Substitutions in a nanobody designed against YjgF

The target was the translation initiation inhibitor YjgF from Acetobacter.

Target sequence: MTQKQQADRALVKQHTPHLKHITGGFVLSGITAPHIKGLDMAEQCRAALEQGVELLAKQGHALHDVTHILCTVADAENFPSCFPVFRQFFPSISPTMTLMWLKDAPSSQPKIIFELVVQEEMLEAQEEDYAF

Starting nanobody, numbered sequentially rather than by an antibody scheme: QVQLVESGGGLVQAGGTLKLSCAASGSVSNIYSMAWYRQAPGKQRELVASILPLDRTNYADSVKGRFTISKDNAENTLYLRMNSLKPEDTAVYYCKAEKFGFTELEDYWGQGTQVTVSS

Backbone model:
Amino acid sequence: MTQKQQADRALVKQHTPHLKHITGGFVLSGITAPHIKGLDMAEQCRAALEQGVELLAKQGHALHDVTHILCTVADAENFPSCFPVFRQFFPSISPTMTLMWLKDAPSSQPKIIFELVVQEEMLEAQEEDYAF
Amino acid sequence: QVQLVESGGGLVQAGGTLKLSCAASGSVSNIYSMAWYRQAPGKQRELVASILPLDRTNYADSVKGRFTISKDNAENTLYLRMNSLKPEDTAVYYCKAEKFGFTELEDYWGQGTQVTVSS
């Protein structure tokens, strides 16, 4: 199996919505536009975040509760077209973001995939030990 | 947050070659793109070449085939190799980085390095 084939299989797994519990919160993974055919980067971004809003609501949360976003991008050149969408959905500064750029993604791959992290509290006796 | 320092400019004869460097330091994570711009006396600053994610490159029509943009990720350094230089290439050359700031790209600029091409 080539590196591309391994990456392709990982990408398919990433675009199926699922919830994972973590210490002090949860992660919603695999958030993409439900239908990608004919949609550009900004349209897929908007549809994915609309789905994210719905999934968060099922957990009793909203986008303003999101503390971190992992954003996997298969169309790096057009990523800046998402900024107006981000401003609409996150009108104030709130989450941190990690960007992953996918190389050689197949045309059937969503252009953008979100992982939304809600971590309400990280209780550790040694919080001071995390200093850089 | 990001500091950019250009070097490698100077005086060169037409037809000559120069290699510009731009060393990036500070908070260099989440850089979306890096680029070279130039500004000749009395003219607006113009894009010369850029590198986007996954090493996608773009060039101004006036420099295609003569200039090559590249980067060294280990050294956080951007390069511009300029071949077949013309007097029209005379300008101050600036390094630019665009850093992802969540809802927008934030621009960072170097101080510039002078390139002078004599006929």

All structures and outcomes here were computational predictions, unconfirmed by experiment.

The first mutant carried F100R in the nanobody's CDR3 loop, where Phe100 lay against the target's Phe79, Phe83, Phe86, Met97 and Leu99. The substitution was computed to be strongly unfavorable, so the starting design remained the parent, meaning the best design so far. The mutant could not be placed reliably on the target, probably because this hydrophobic patch offered nothing to compensate for burying a charge.

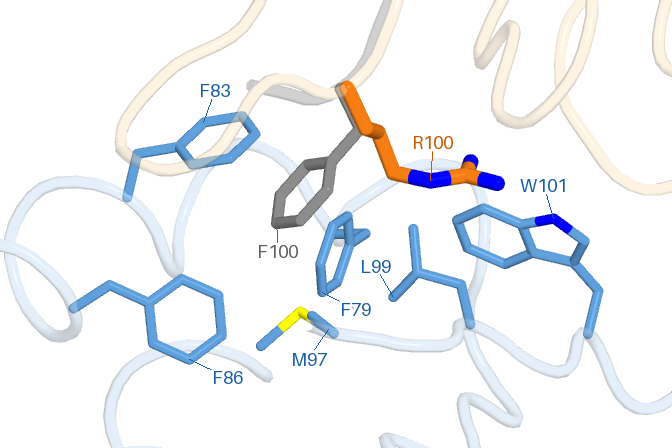
F100R laid onto the parent's pose, with the old side chain in gray, the new one in orange, and target residues including Phe79, Phe83 and Leu99 in blue. Dashes in these pictures mark polar contacts in a single prediction; the discussion ignores those that don't recur across predictions.

In CDR2, P53W replaced a proline that rested on the target's Ala76 and Trp101. The calculation heavily disfavored it. No trustworthy complex emerged, so the cause could only be inferred: tryptophan may have been too large for the space, or the loop may have needed proline's restricted backbone to hold its shape.

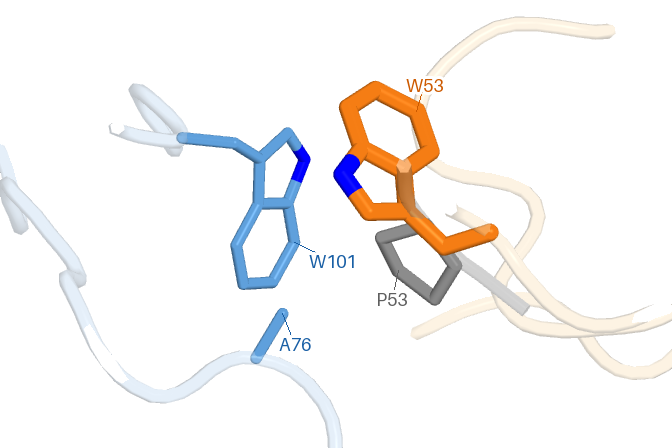
P53W beside target residues Ala76 and Trp101.

T103S removed a methyl group from CDR3's Thr103, which touched the target's Phe86 and Arg87 and hydrogen-bonded to Arg87 through its own backbone. The effect was computed to be neutral, and the parent stayed. Serine kept both interactions with Arg87, while the nanobody's Phe102 picked up the contact with Phe86, perhaps making up for the missing methyl.

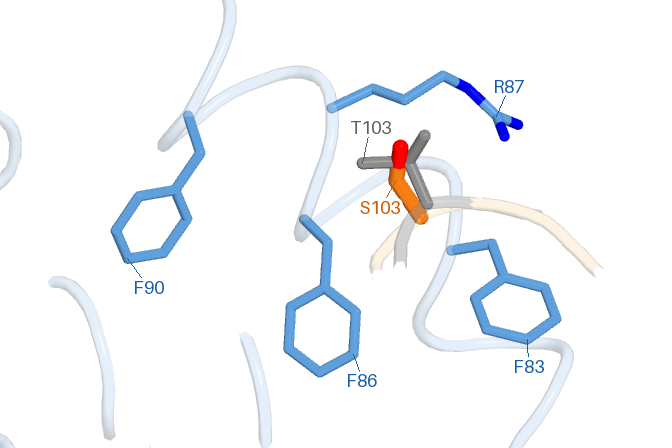
T103S with target residues Phe83, Phe86, Arg87 and Phe90.

T103A cut back the same threonine beside the target's Phe86 and Arg87, this time removing the hydroxyl too. The calculation showed no real preference, so threonine was retained. Alanine gave up the packing but preserved the backbone hydrogen bond, and the nanobody's Phe102 again met Phe86. The main chain seemed to matter more here than the side chain.

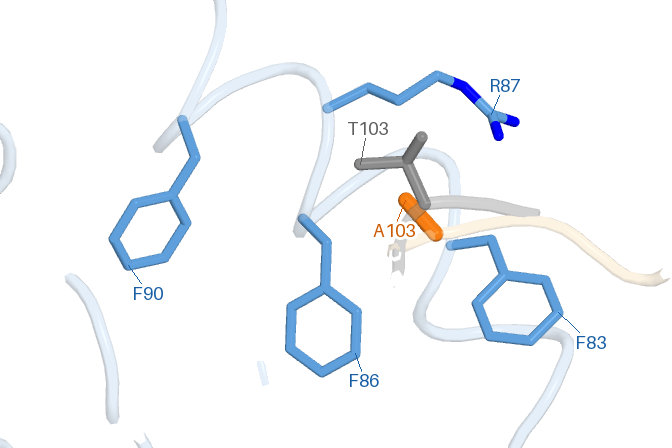
T103A with target residues Phe83, Phe86, Arg87 and Phe90.

Arg56 in CDR2 lay against the target's Glu77 and formed a salt bridge with it. Exchanging one positive side chain for another, R56K, was computed to be favorable, and this mutant became the parent. Lysine still touched Glu77 but showed no salt bridge in this structure, so the contacts did not explain the gain.

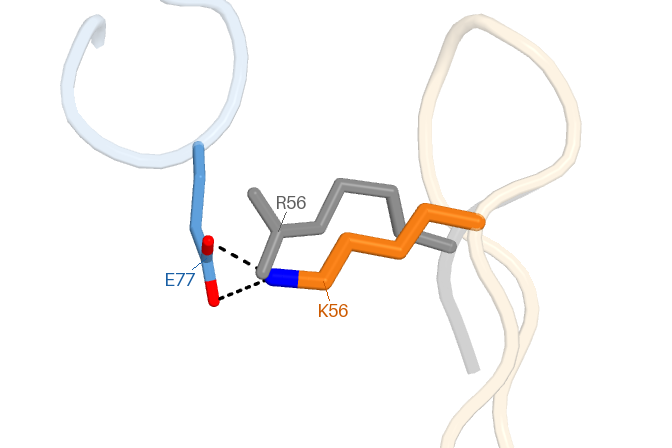
R56K next to the target's Glu77.

The next mutant combined P53L, T103S and L105F. In the parent, Pro53 met the target's Ala76 and Trp101, Thr103 met Phe86 and Arg87, and CDR3's Leu105 met Pro80 and Phe83. The combination was strongly disfavored by the calculation and gave no dependable binding geometry. Since T103S had been harmless alone, crowding by Leu53 or Phe105 was a plausible cause, though their effects could not be separated.

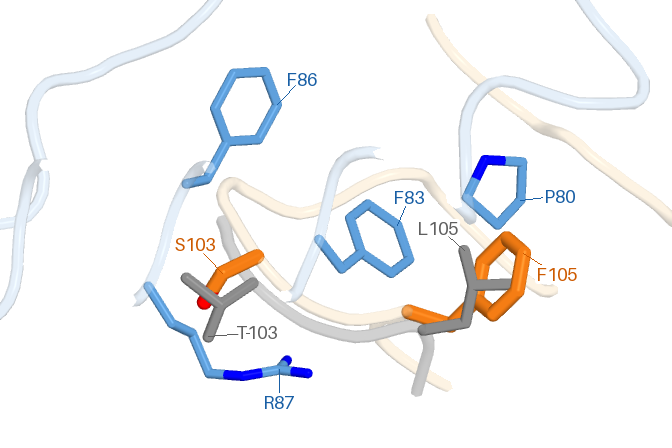
T103S and L105F among target residues Pro80, Phe83, Phe86 and Arg87.

K56Y, T103Q and E104L were then made together. Lys56 had touched the target's Glu77, Thr103 had touched Phe86 and Arg87, and CDR3's Glu104 had only grazed Phe83. This mutant was computed to be unfavorable and was dropped. Tyr56 found no consistent partner, and Leu104 merely brushed the target's Phe83 and Arg87. Gln103 held on to Arg87 and added a hydrogen bond to the backbone of the target's Phe90. Losing the positive charge near Glu77 may have outweighed that bond, but no single substitution could be blamed.

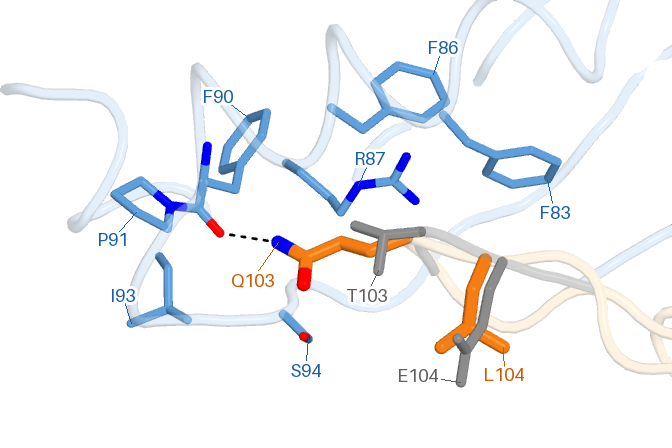
T103Q and E104L with target residues including Phe83, Arg87 and Phe90.

On its own, E104D shortened the glutamate that skimmed the target's Phe83. It was neither favored nor disfavored by the calculation, leaving the parent in place. Aspartate made only glancing contact with the target's Phe83 and Arg87, consistent with a position at the margin of the interface.

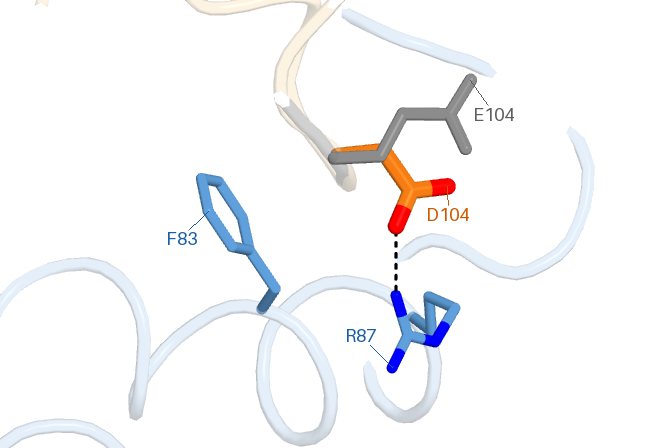
E104D near target residues Phe83 and Arg87.

Another mutant joined N58K to T103S and E104D. Asn58 in CDR2 had no lasting contact with the target, while Thr103 lay on the target's Phe86 and Arg87 and Glu104 hardly reached Phe83. The calculation favored this set, and all three substitutions were carried forward. Lys58 formed a salt bridge with the target's Glu77, Ser103 kept its hold on Arg87, and Asp104 remained peripheral. The new charge pair was a likely explanation, since the other two substitutions had each been neutral, although N58K was not tested alone.

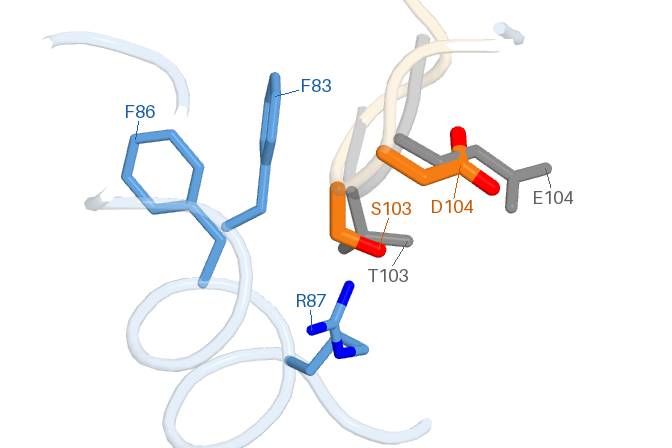
T103S and E104D with target residues Phe83, Phe86 and Arg87.

K58L put an uncharged side chain in place of the lysine paired with the target's Glu77. It was computed to be highly unfavorable, and Lys58 stayed. Leucine scarcely reached Glu77, and a new contact between the nanobody's Ser103 and the target's Phe86 did not compensate. This single substitution supported the inference that the salt bridge mattered to predicted binding.

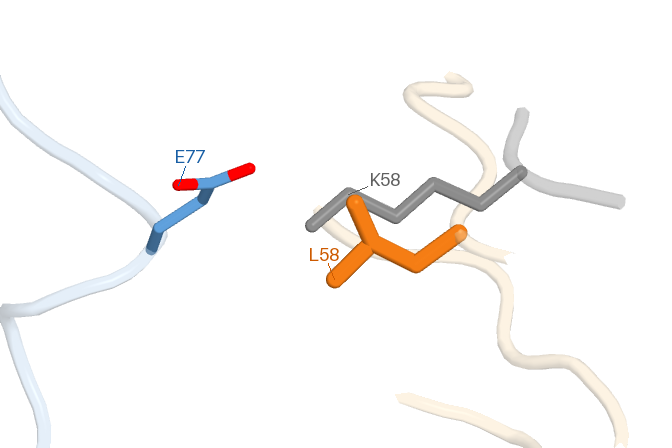
K58L next to the target's Glu77.

L52R, K58R and S103M came as a set. CDR2's Leu52 had rested against the target's Glu77, Lys58 had paired with its charge, and Ser103 had engaged the target's Arg87. The calculation disfavored the mutant by a wide margin, and its position was too uncertain for contacts to be read. Two arginines might have crowded the space around Glu77, but methionine could also have contributed. Extra positive charge was evidently no guarantee of improvement.

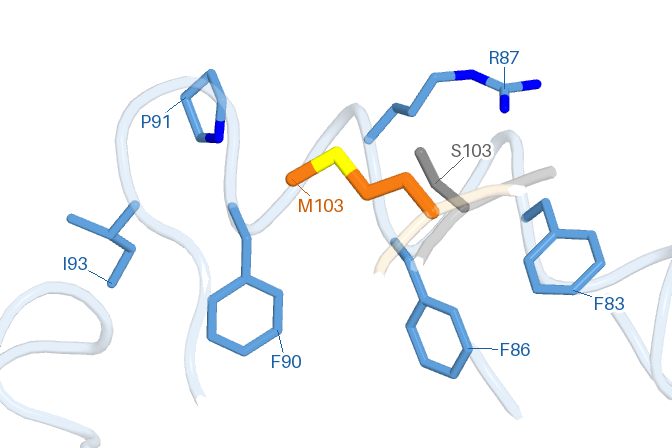
S103M with target residues including Phe86, Arg87 and Phe90.

L54V shortened a CDR2 leucine that leaned on the target's Trp101 and Lys103. The substitution was favored by the calculation and entered the parent. Valine kept both partners, while the nanobody's Phe100 gained contact with the target's Met97 and lost one with Trp101. The smaller, beta-branched side chain may have let the loops settle differently, though the contacts gave no clear reason.

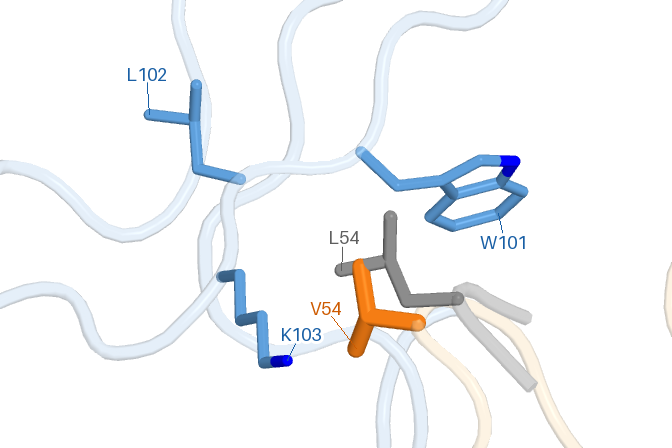
L54V beside target residues Trp101, Leu102 and Lys103.

S103A took the hydroxyl from the serine that lay against the target's Arg87 and bonded to it through the main chain. The computed outcome was essentially unchanged, and serine was kept. Alanine lost the packing but retained the hydrogen bond, again suggesting that the backbone did the useful work.

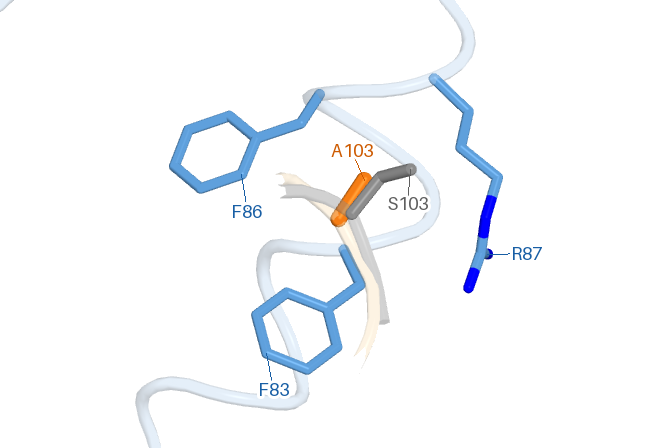
S103A with target residues Phe83, Phe86 and Arg87.

F100L replaced the CDR3 aromatic ring that now sat among the target's Phe79, Phe83, Met97 and Leu99. This was computed to be favorable, and the mutant became the parent. Leucine kept all those partners except Met97. Nearby, the nanobody's Ser103 gained contact with the target's Phe83, as did Leu105 with Pro80. Unlike arginine, leucine preserved the hydrophobic character of the site, and its smaller size may have let the rest of the loop approach more closely.

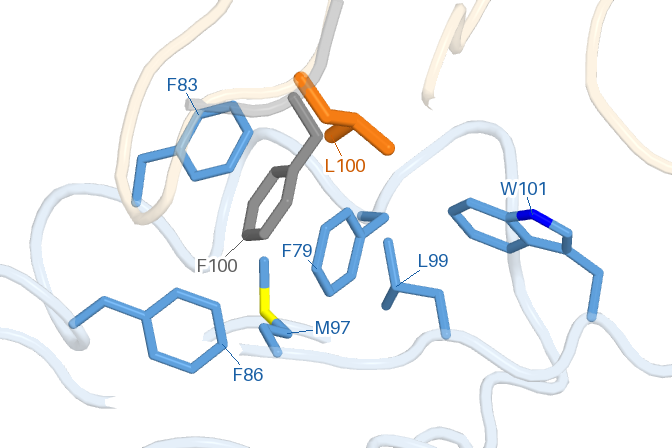
F100L among target residues including Phe79, Phe83, Met97 and Leu99.

L105V shortened the CDR3 leucine spanning the target's Pro80 and Phe83. The calculation disfavored it, so leucine remained. Valine reached only Phe83, while the nanobody's Leu100 lost contact with the target's Leu99 and Ser103 lost Phe83. Leucine's extra reach probably helped seat the surrounding loop.

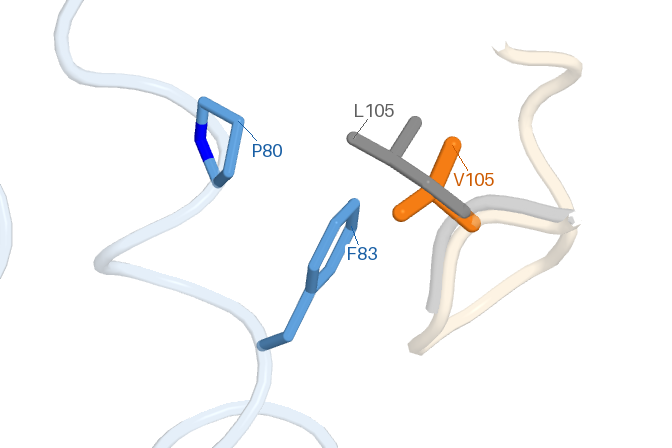
L105V beside target residues Pro80 and Phe83.

The best design overall was the parent produced by F100L. It carried L54V, R56K, N58K, F100L, T103S and E104D, had a confidently predicted interface, and was computed to be far more favorable than the starting nanobody.

Final sequence: QVQLVESGGGLVQAGGTLKLSCAASGSVSNIYSMAWYRQAPGKQRELVASILPVDKTKYADSVKGRFTISKDNAENTLYLRMNSLKPEDTAVYYCKAEKLGFSDLEDYWGQGTQVTVSS

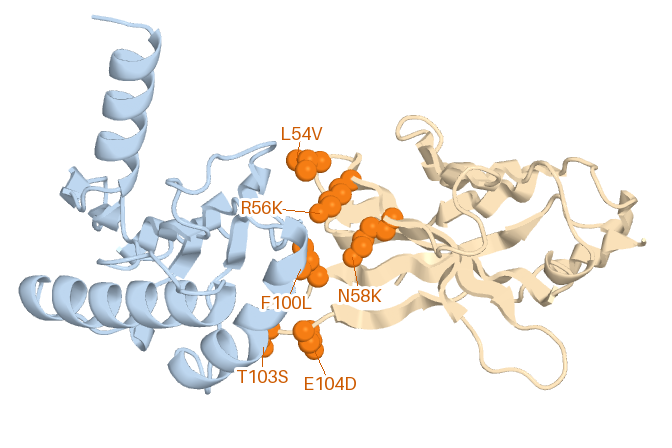
The whole final complex, with the target in pale blue, the nanobody in pale orange, and side chains that differ from the start as orange spheres.

Taken together, the predictions favored a binder that covered the target's hydrophobic surface with nonpolar CDR3 side chains of suitable size. At nanobody position 100, facing the target's Phe79, Phe83 and Leu99, leucine was preferred to phenylalanine. At 105, leucine bridged the target's Pro80 and Phe83 where valine fell short. Position 103 supplied a backbone hydrogen bond to the target's Arg87 and accepted threonine, serine or alanine, while 104 accepted either acidic residue.

Two nanobody aromatics also lined the interface, although neither was varied to test its importance. Phe102 nestled among target residues including Ile69, Phe86, Phe90 and Met97. Tyr32 in CDR1 lay on the target's Pro80 and Trp101 and hydrogen-bonded to the backbone of Ala76 and Glu77.

In CDR2, the predictions favored compact Pro53 and Val54 against the target's Trp101. Around the target's Glu77 they favored a design with Leu52 alongside lysines at 56 and 58, both of which formed salt bridges in the final model. The changes they argued against most clearly were a buried charge at nanobody position 100, a bulky replacement for Pro53, loss of the positive charge at 58, and a shorter side chain at 105.